Biochemist: The target is a Cro/CI family transcriptional regulator from Neisseriales: MKKQFVLSYFGGPSRTARAIGIKPPSVHGWPDDIPDSAVGRIVRLRPDAWAAWVGLQCQADEGNPSLQPGNPAGR

The starting binder is an antibody Fv: VH: EVQLLESGGGLVQPGGSLRLSCAASGFTFSRYAMSWVRQAPGKGLEWVSAISSSGDSTYYADSVKGRFTISRDNSKNTLYLQMNSLRAEDTAVYYCVKGLFRFSGSPFSPSVSWGRGTTVTVSS VL: QSVLTQPPSVSEAPGQRVTIACSGSSSNIGSYAVSWYQQLPGKAPTLLIYYNDRRASGVSDRFSGSKSGTSASLAISGLQSEDEADYYCAANDDSTDGTVFGGGTKVTVL

Structure prediction before any mutation:
């Protein structure tokens, strides 16, 4: 799950921290792929954000033919 | 079909007031953040204001803070912009925009839609 | 001055490729996804690209977006007369706590 997606979804570091119950410096320090613990908090506390992330990955496959190798399950 | 129909524009003198409305249909209005974006004649797009899906959070460009108030009525599927203390530089087409600004409860950006705009002219 | 910088105009012959740069900072493009809007003459803007490189529904595959660091780019291949429009990049921005736009790029088909 990309930091850019999470920040865009929640509207910045402070709002992200508030949404998943962590401190803003922790969000600022995230790598480009967020820690597994942060993904786990999102899935548990904000399943809407997880659903949006999954939907974005499916649209990437549908909206870009080079990212659509065969017929992935659930499509 | 998503439809956004702006109204309430017109000619007004400096220092005057206008209230813009945007009637929304074709989607669940209460699930989306809404924005106002303006475009002065021959100029680019300028973000003006945004409101969260519930209406609990509002945001303003510095150029309009203290003069403009964004609001919504989710029972009427309507977005509003109260514009007070109008100035010549507020002359623009004002667009109602679905989903431009993301907040808690809003779907991610593939759902951005623009209205046709309403014209505000501030002139003495 | 717009917070995101775009060239004011680009021109090319039909069938050619144009690119439109959009330059920002770590407080916007460096942290947030980029969207692109097309505004045909006399019309309202419409969503063209979201989340850096995703095409909106019904958008031709002649349009492509990319992002690197604090810059984004829109490319139009196989340029056609109906592509004559103004193009705007946008992203969230930490300093304004809102959305910022580029100044717009007018595409002219020669």
């Amino acid at each position: 799950m990309k930091k850019q997606f999470v920040l865009s979804y929640f509207g910045g570091p402070s709002r992200t921290a508030r949404a998943i119950g962590i401190k803003p410096p922790s969000v600022h320090g995230w790598p480009d792929d967020i820690p597994d613990s942060a993904v786990g908090r999102i899935v548990r506390l904000r399943p809407d954000a997880w659903a949006a992330w999954v939907g974005l990955q499916c649209q990437a496959d549908e909206g870009n033919p080079s990212l659509q190798p065969g017929n992935p399950a659930g499509r | 079909e998503v439809q956004l129909l702006e109204s309430g524009g017109g000619l007004v003198q400096p220092g005057g007031s206008l209230r813009l409305s945007c009637a929304a249909s074709g989607f669940t209005f209460s699930r989306y953040a809404m924005s106002w974006v303006r475009q002065a004649p021959g100029k680019g797009l300028e973000w003006v204001s945004a409101i969260s899906s519930s209406g609990d959070s509002t945001y303003y460009a510095d150029s309009v803070k203290g003069r403009f108030t964004i609001s919504r009525d989710n029972s009427k599927n309507t977005l509003y912009l109260q514009m007070n203390s109008l100035r010549a530089e507020d002359t623009a087409v004002y667009y109602c925009v679905k989903g431009l600004f993301r907040f808690s409860g809003s779907p991610f950006s593939p759902s951005v839609s623009w209205g046709r705009g309403t014209t505000v002219t501030v002139s003495s | 001055q717009s917070v995101l910088t775009q060239p004011p105009s680009v021109s090319e012959a039909p069938g050619q490729r144009v690119t439109i740069a959009c330059s920002g900072s770590s407080s916007n493009i460096g942290s947030y996804a980029v969207s692109w809007y097309q505004q045909l003459p006399g019309k309202a803007p419409t969503l063209l690209i979201y989340y850096n490189d995703r095409r909106a529904s019904g958008v031709s595959d002649r349009f492509s977006g990319s992002k690197s660091g604090t810059s984004a780019s829109l490319a139009i291949s196989g340029l056609q007369s109906e592509d004559e429009a103004d193009y705007y990049c946008a992203a969230n921005d930490d300093s304004t706590d809102g959305t910022v736009f580029g100044g717009g790029t007018k595409v002219t088909v020669l």

Where do they meet?

Structural biologist: Mainly at the target's helical stretch from Q4 to R15, and around L56. Numbering each chain sequentially, VL Y32 lies against target L7, S8 and G12, VL Y51 against F5 and L56, and VH F108 against F5, S8, Y9 and L56. VL N52 and K67 hydrogen-bond to target Q4, while VH Y59 and VL D97 engage R15. All structures and effects on binding here are computed, not measured.

Biochemist: Does N to P at VL position 52 cost any binding?

Structural biologist: No, predicted binding holds. This CDR-L2 residue loses its hydrogen bond to target Q4, but the pose shifts and VL Y51 settles against Q4, which may compensate. The mutation is not kept.

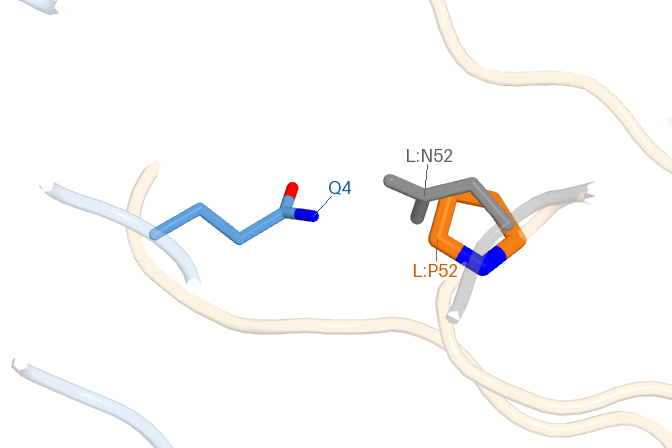
N to P at VL position 52 beside target Q4, with the old side chain gray, the new one orange and the target blue. The close-ups each come from a single predicted structure, whose polar contacts are dashed; the text counts only contacts that most of the models share.

Biochemist: Say whether Y to H at VH position 59, with Y to N at VL position 51, raises binding.

Structural biologist: It lowers predicted binding. VH Y59 hydrogen-bonds to target R15, and VL Y51 covers F5 and L56. The variant has no reliable pose, so its contacts are unknown, and neither mutation can be blamed alone.

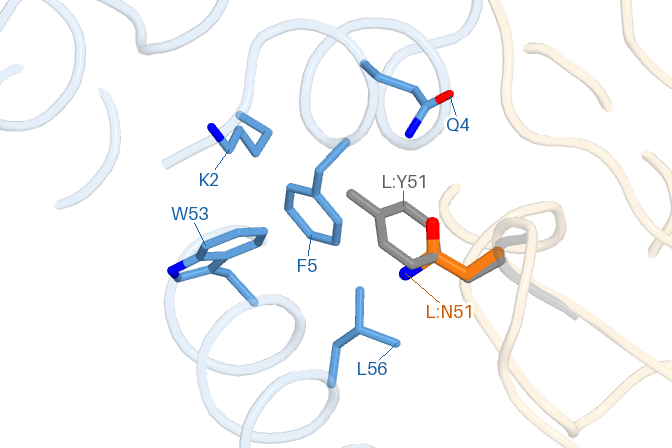
Y to N at VL position 51, overlaid on the earlier pose, near target F5 and L56.

Biochemist: Suppose we put in just Y to K at VL position 51. Gain, loss or no real change?

Structural biologist: A predicted loss, with no dependable pose. Target F5 and L56 form a hydrophobic patch, which presumably suits an aromatic ring better than a flexible, charged lysine.

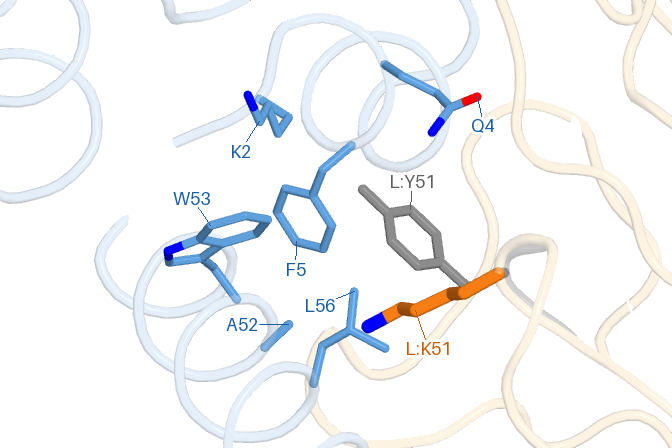
Y to K at VL position 51, overlaid on the earlier pose, near target F5, W53 and L56.

Biochemist: Describe the effect of Y to A at VL position 32 with D to Y at VL position 97.

Structural biologist: Predicted affinity falls. CDR-L1 gives up the ring lying on target L7, S8 and G12, and CDR-L3 gives up the charge that pairs with R15. Either could matter, and the variant cannot be placed with confidence.

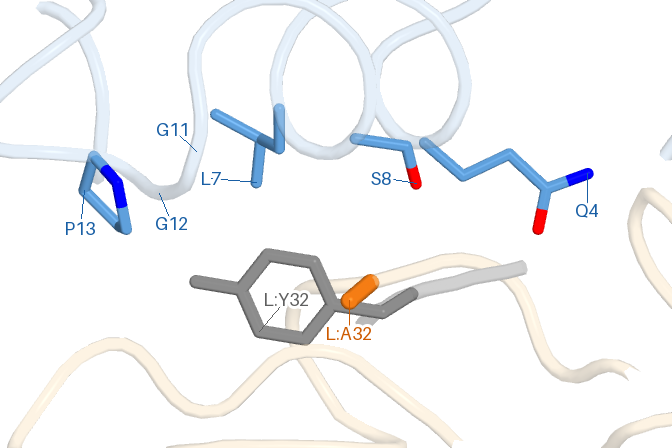
Y to A at VL position 32, near target L7, S8 and G12.

Biochemist: Where does Y to T at VH position 59 stand against the best design so far?

Structural biologist: Far ahead in predicted binding, and it is carried forward. The CDR-H2 tyrosine packs against target R15 and hydrogen-bonds to it, whereas threonine makes no lasting contact. Those lost contacts don't explain the gain, though removing a bulky ring may let the binder sit better.

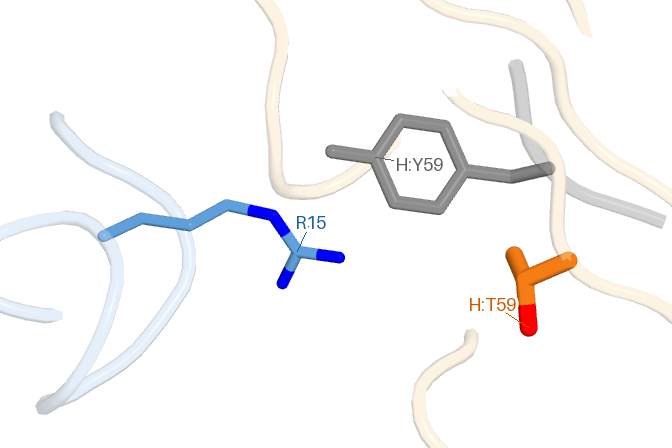
Y to T at VH position 59, with target R15.

Biochemist: How does R to Q at VH position 102, with N to F at VL position 92, change affinity?

Structural biologist: It is predicted to raise it, and both are kept. VH R102, in CDR-H3, hydrogen-bonds to the backbone of target G11 but puts a positive charge near R15. Neutral glutamine rests against target Y9 instead. In CDR-L3, N92 only grazes target S8, while phenylalanine covers G11, where the lack of a side chain leaves room for a ring. Less repulsion and better packing may both contribute.

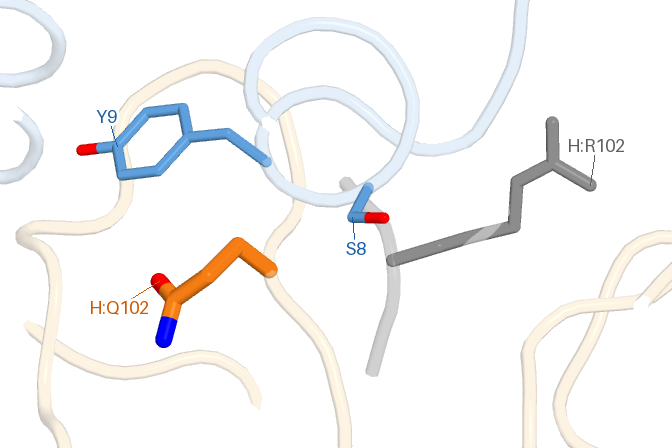
R to Q at VH position 102, the old binder overlaid on the new pose, near target S8 and Y9.

Biochemist: Does S to N at VH position 104, with S to F at VH position 111, cost anything?

Structural biologist: No, predicted binding improves, and both are carried forward. S104 only brushes target R46, whereas the longer asparagine lies against Y9 and hydrogen-bonds to it. The pose shifts: VH Q102 leaves target Y9, VH F101 meets Y9 and A52, and VH S106 bonds to Y9's backbone. Position 111 has no stable contact either way, so N104 is the likelier cause, though that is an inference.

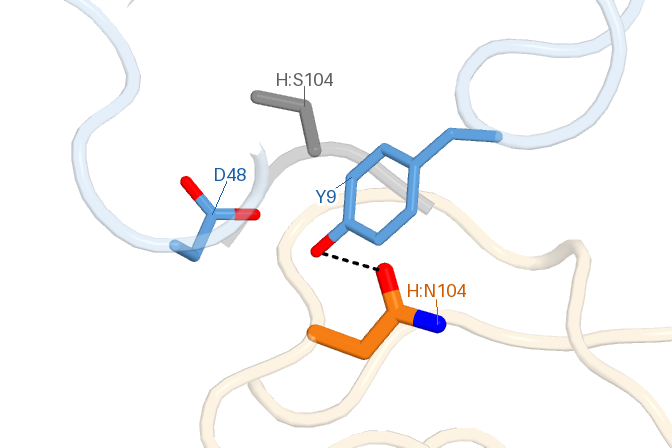
S to N at VH position 104, the old binder overlaid on the new pose, near target Y9 and D48.

Biochemist: Say whether G to P at VH position 105, with Y to D at VL position 32, raises binding.

Structural biologist: No, predicted binding drops sharply, and no trustworthy pose emerges. The backbone of VH G105 hydrogen-bonds to target D48, and proline restricts a backbone and removes its NH. Aspartate puts a charge where VL Y32 covers target L7, S8 and G12. Either could be damaging.

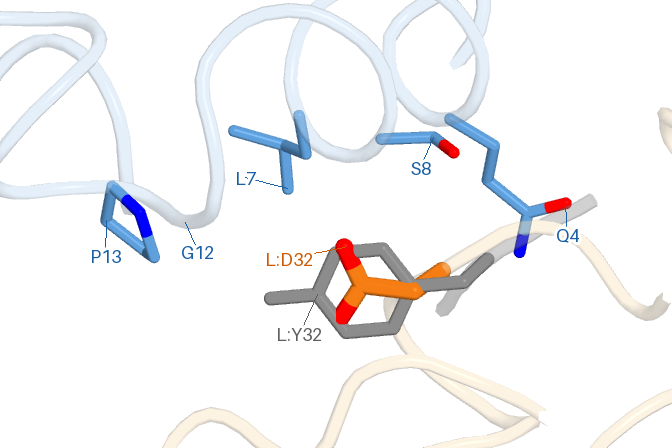
Y to D at VL position 32, near target L7, S8 and G12.

Biochemist: Take V to I at VH position 112. Gain, loss or no real change?

Structural biologist: No real change in the prediction. Neither residue holds a contact with the target, so the extra carbon seems to have little to act on. Valine stays.

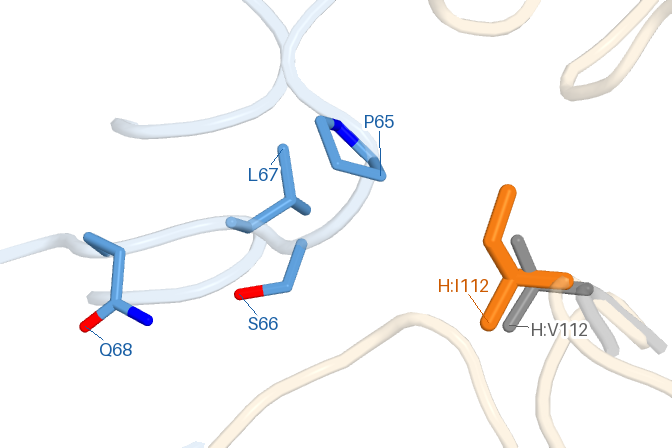
V to I at VH position 112, with target P65 to Q68.

Biochemist: Describe the effect of Y to N at VL position 32.

Structural biologist: Predicted affinity falls steeply. Tyrosine spans target L7, S8 and G12, but asparagine only skims G12 and P13. The pose shifts, and VH N104 loses its hold on target Y9, despite new packing by VH F101 and F103. As a lone mutation, this suggests the ring both packs and helps position the binder.

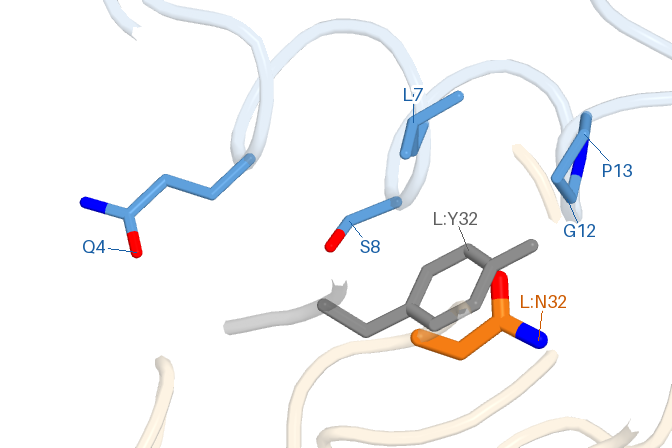
Y to N at VL position 32, near target S8, G12 and P13.

Biochemist: Where does A to L at VL position 56, with D to E at VL position 97, stand?

Structural biologist: Level with the best design so far in predicted binding, so neither is kept. VL position 56 stays off the target. Glutamate retains the charge, yet the salt bridge to target R15 fades to a glancing contact. VH F101 gains packing on target F5 and VH G105 a backbone hydrogen bond to R46, possibly offsetting that.

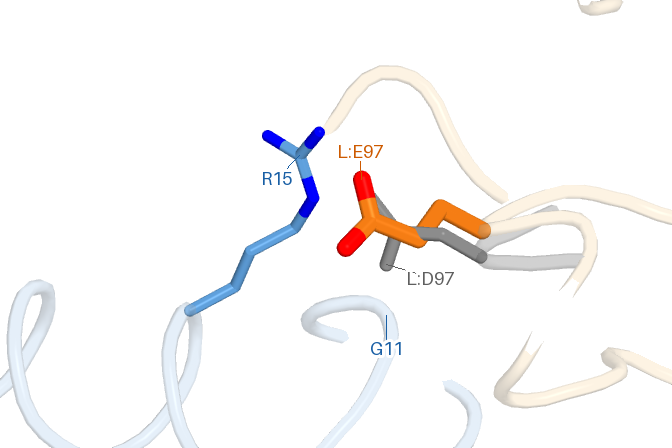
D to E at VL position 97, near target G11 and R15.

Biochemist: How does V to L at VH position 112, with A to P at VL position 33, change affinity?

Structural biologist: It is expected to stay about the same, and neither is adopted. VL A33's backbone hydrogen bond to target S8 gives way to proline packing against Q4 and S8, perhaps an even trade. VH F101 also reaches target F5, while VH position 112 still has no regular partner.

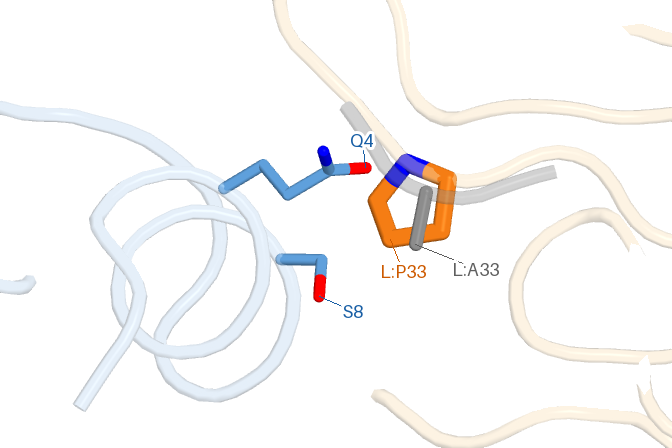
A to P at VL position 33, near target Q4 and S8.

Biochemist: Does Y to N at VL position 51, with D to L at VL position 97, cost any binding?

Structural biologist: Yes, the predicted loss is large. Small, polar asparagine seems a poor substitute for the ring on target F5 and L56, and leucine cannot form the salt bridge with R15. The pose is too uncertain to give new contacts.

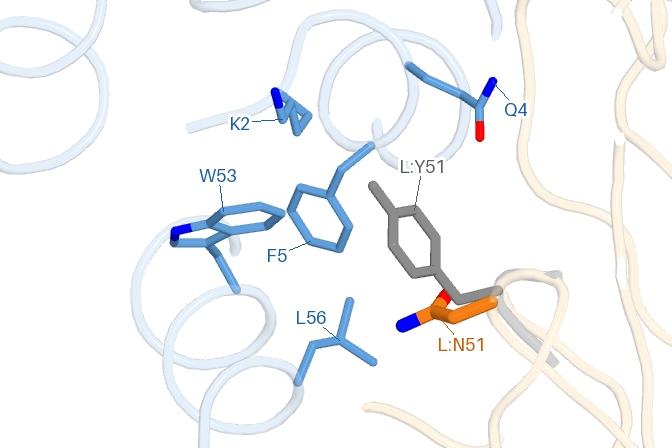
Y to N at VL position 51, overlaid on the earlier pose, near target F5 and L56.

Biochemist: Say whether N to A at VH position 104, with F to N at VL position 92, raises binding.

Structural biologist: It doesn't; computed binding weakens. Alanine loses the hydrogen bond to target Y9 and hardly reaches it. Asparagine only grazes target L7, S8 and G11, where phenylalanine covers G11 and G12. The pose moves too, and the two effects can't be separated.

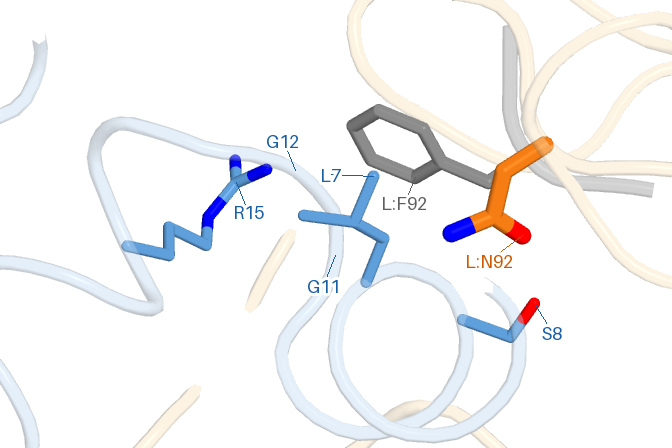
F to N at VL position 92, near target S8, G11 and G12.

Biochemist: Suppose we make K to Q at VH position 98. Gain, loss or no real change?

Structural biologist: No real change is predicted. Neither side chain steadily engages the target, so this charge appears unimportant to the interface. Lysine stays.

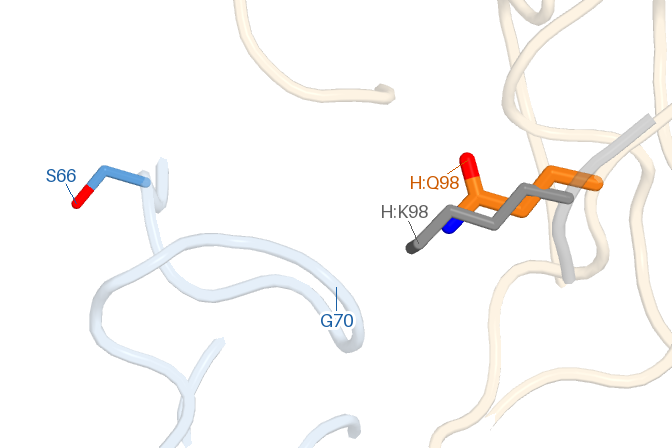
K to Q at VH position 98, with target S66 and G70.

Biochemist: Describe the effect of V to S at VH position 112 with Y to L at VL position 51.

Structural biologist: Predicted affinity falls. Leucine keeps contact with target F5 but loses L56, and the pose shifts, bringing VH F101 onto F5. Hydrophobicity without tyrosine's reach may be insufficient, although serine, which has no stable target contact, could act indirectly.

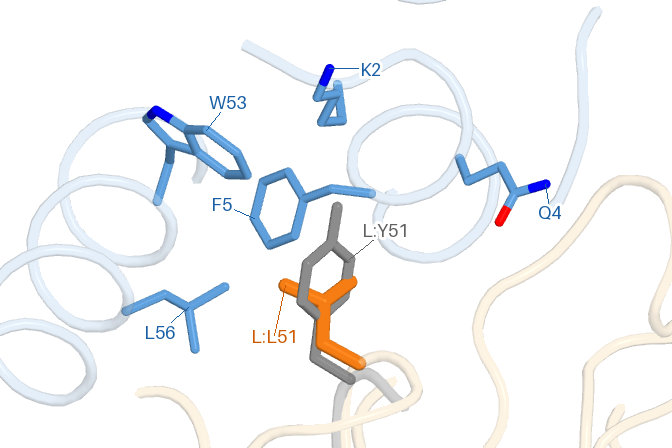
Y to L at VL position 51, near target F5 and L56.

Biochemist: Where does L to S at VH position 100, with S to N at VL position 31, stand?

Structural biologist: Behind the best design so far, as predicted binding goes. VH position 100 stays off the target, and VL position 31 still just brushes Q4 and L7. But the pose shifts, and VH N104 and S106 lose their hydrogen bonds to target Y9. New CDR-H3 contacts with target S8, R46 and D48 apparently don't make up for it.

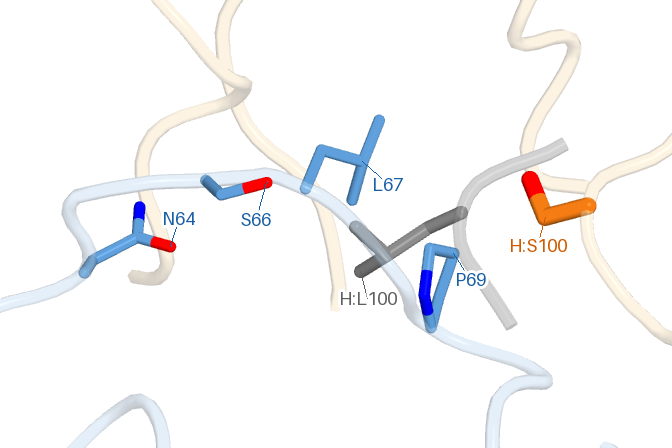
L to S at VH position 100, with target N64, S66, L67 and P69.

Biochemist: How does S to I at VH position 113, with S to G at VL position 57, change affinity?

Structural biologist: It is predicted to lower it. Neither serine holds the target, nor does the isoleucine, while glycine gains a backbone hydrogen bond to target P69. The pose moves, VH S106 rearranges its bonds, and VH N104 trades target Y9 for a backbone bond to R46, which may explain the loss.

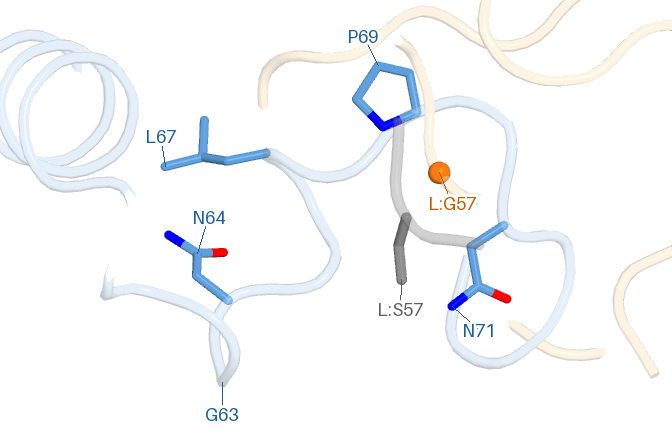
S to G at VL position 57, near target L67, P69 and N71.

Biochemist: Which design is best overall?

Structural biologist: The one with VH T59, Q102, N104 and F111 and VL F92. It has a confidently modelled interface and is predicted to bind far better than the start: VH: EVQLLESGGGLVQPGGSLRLSCAASGFTFSRYAMSWVRQAPGKGLEWVSAISSSGDSTTYADSVKGRFTISRDNSKNTLYLQMNSLRAEDTAVYYCVKGLFQFNGSPFSPFVSWGRGTTVTVSS VL: QSVLTQPPSVSEAPGQRVTIACSGSSSNIGSYAVSWYQQLPGKAPTLLIYYNDRRASGVSDRFSGSKSGTSASLAISGLQSEDEADYYCAAFDDSTDGTVFGGGTKVTVL

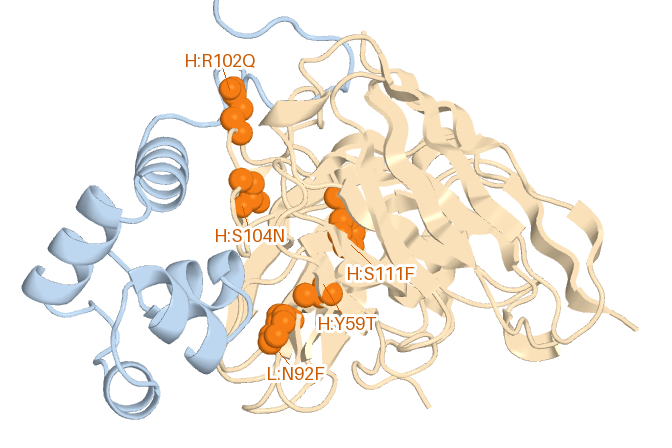
The final complex, with the target pale blue, the binder pale orange and the side chains that differ from the start as orange spheres.

Biochemist: So what does this target want from a binder?

Structural biologist: The predictions favor aromatic rings at three VL positions: Y32 over target L7, S8 and G12, Y51 across F5 and L56, and F92 over G11 and G12. They also favor a CDR-H3 gathered around target Y9, with VH F101 packing and N104 and S106 hydrogen-bonding. Around target R15, they prefer a small threonine at VH position 59 and a neutral residue at VH position 102. The evidence for VL F92 and VH Q102 and N104 comes only from paired mutations.

Some polar contacts look negotiable, including VL N52's bond to target Q4 and VL D97's salt bridge, though both paired variants that remove that acid fare worse. The predictions argue against replacing VL Y32 or Y51 with nonaromatic residues, probably against positive charge near target R15, and against mutations, even away from the interface, that pull VH N104 off target Y9.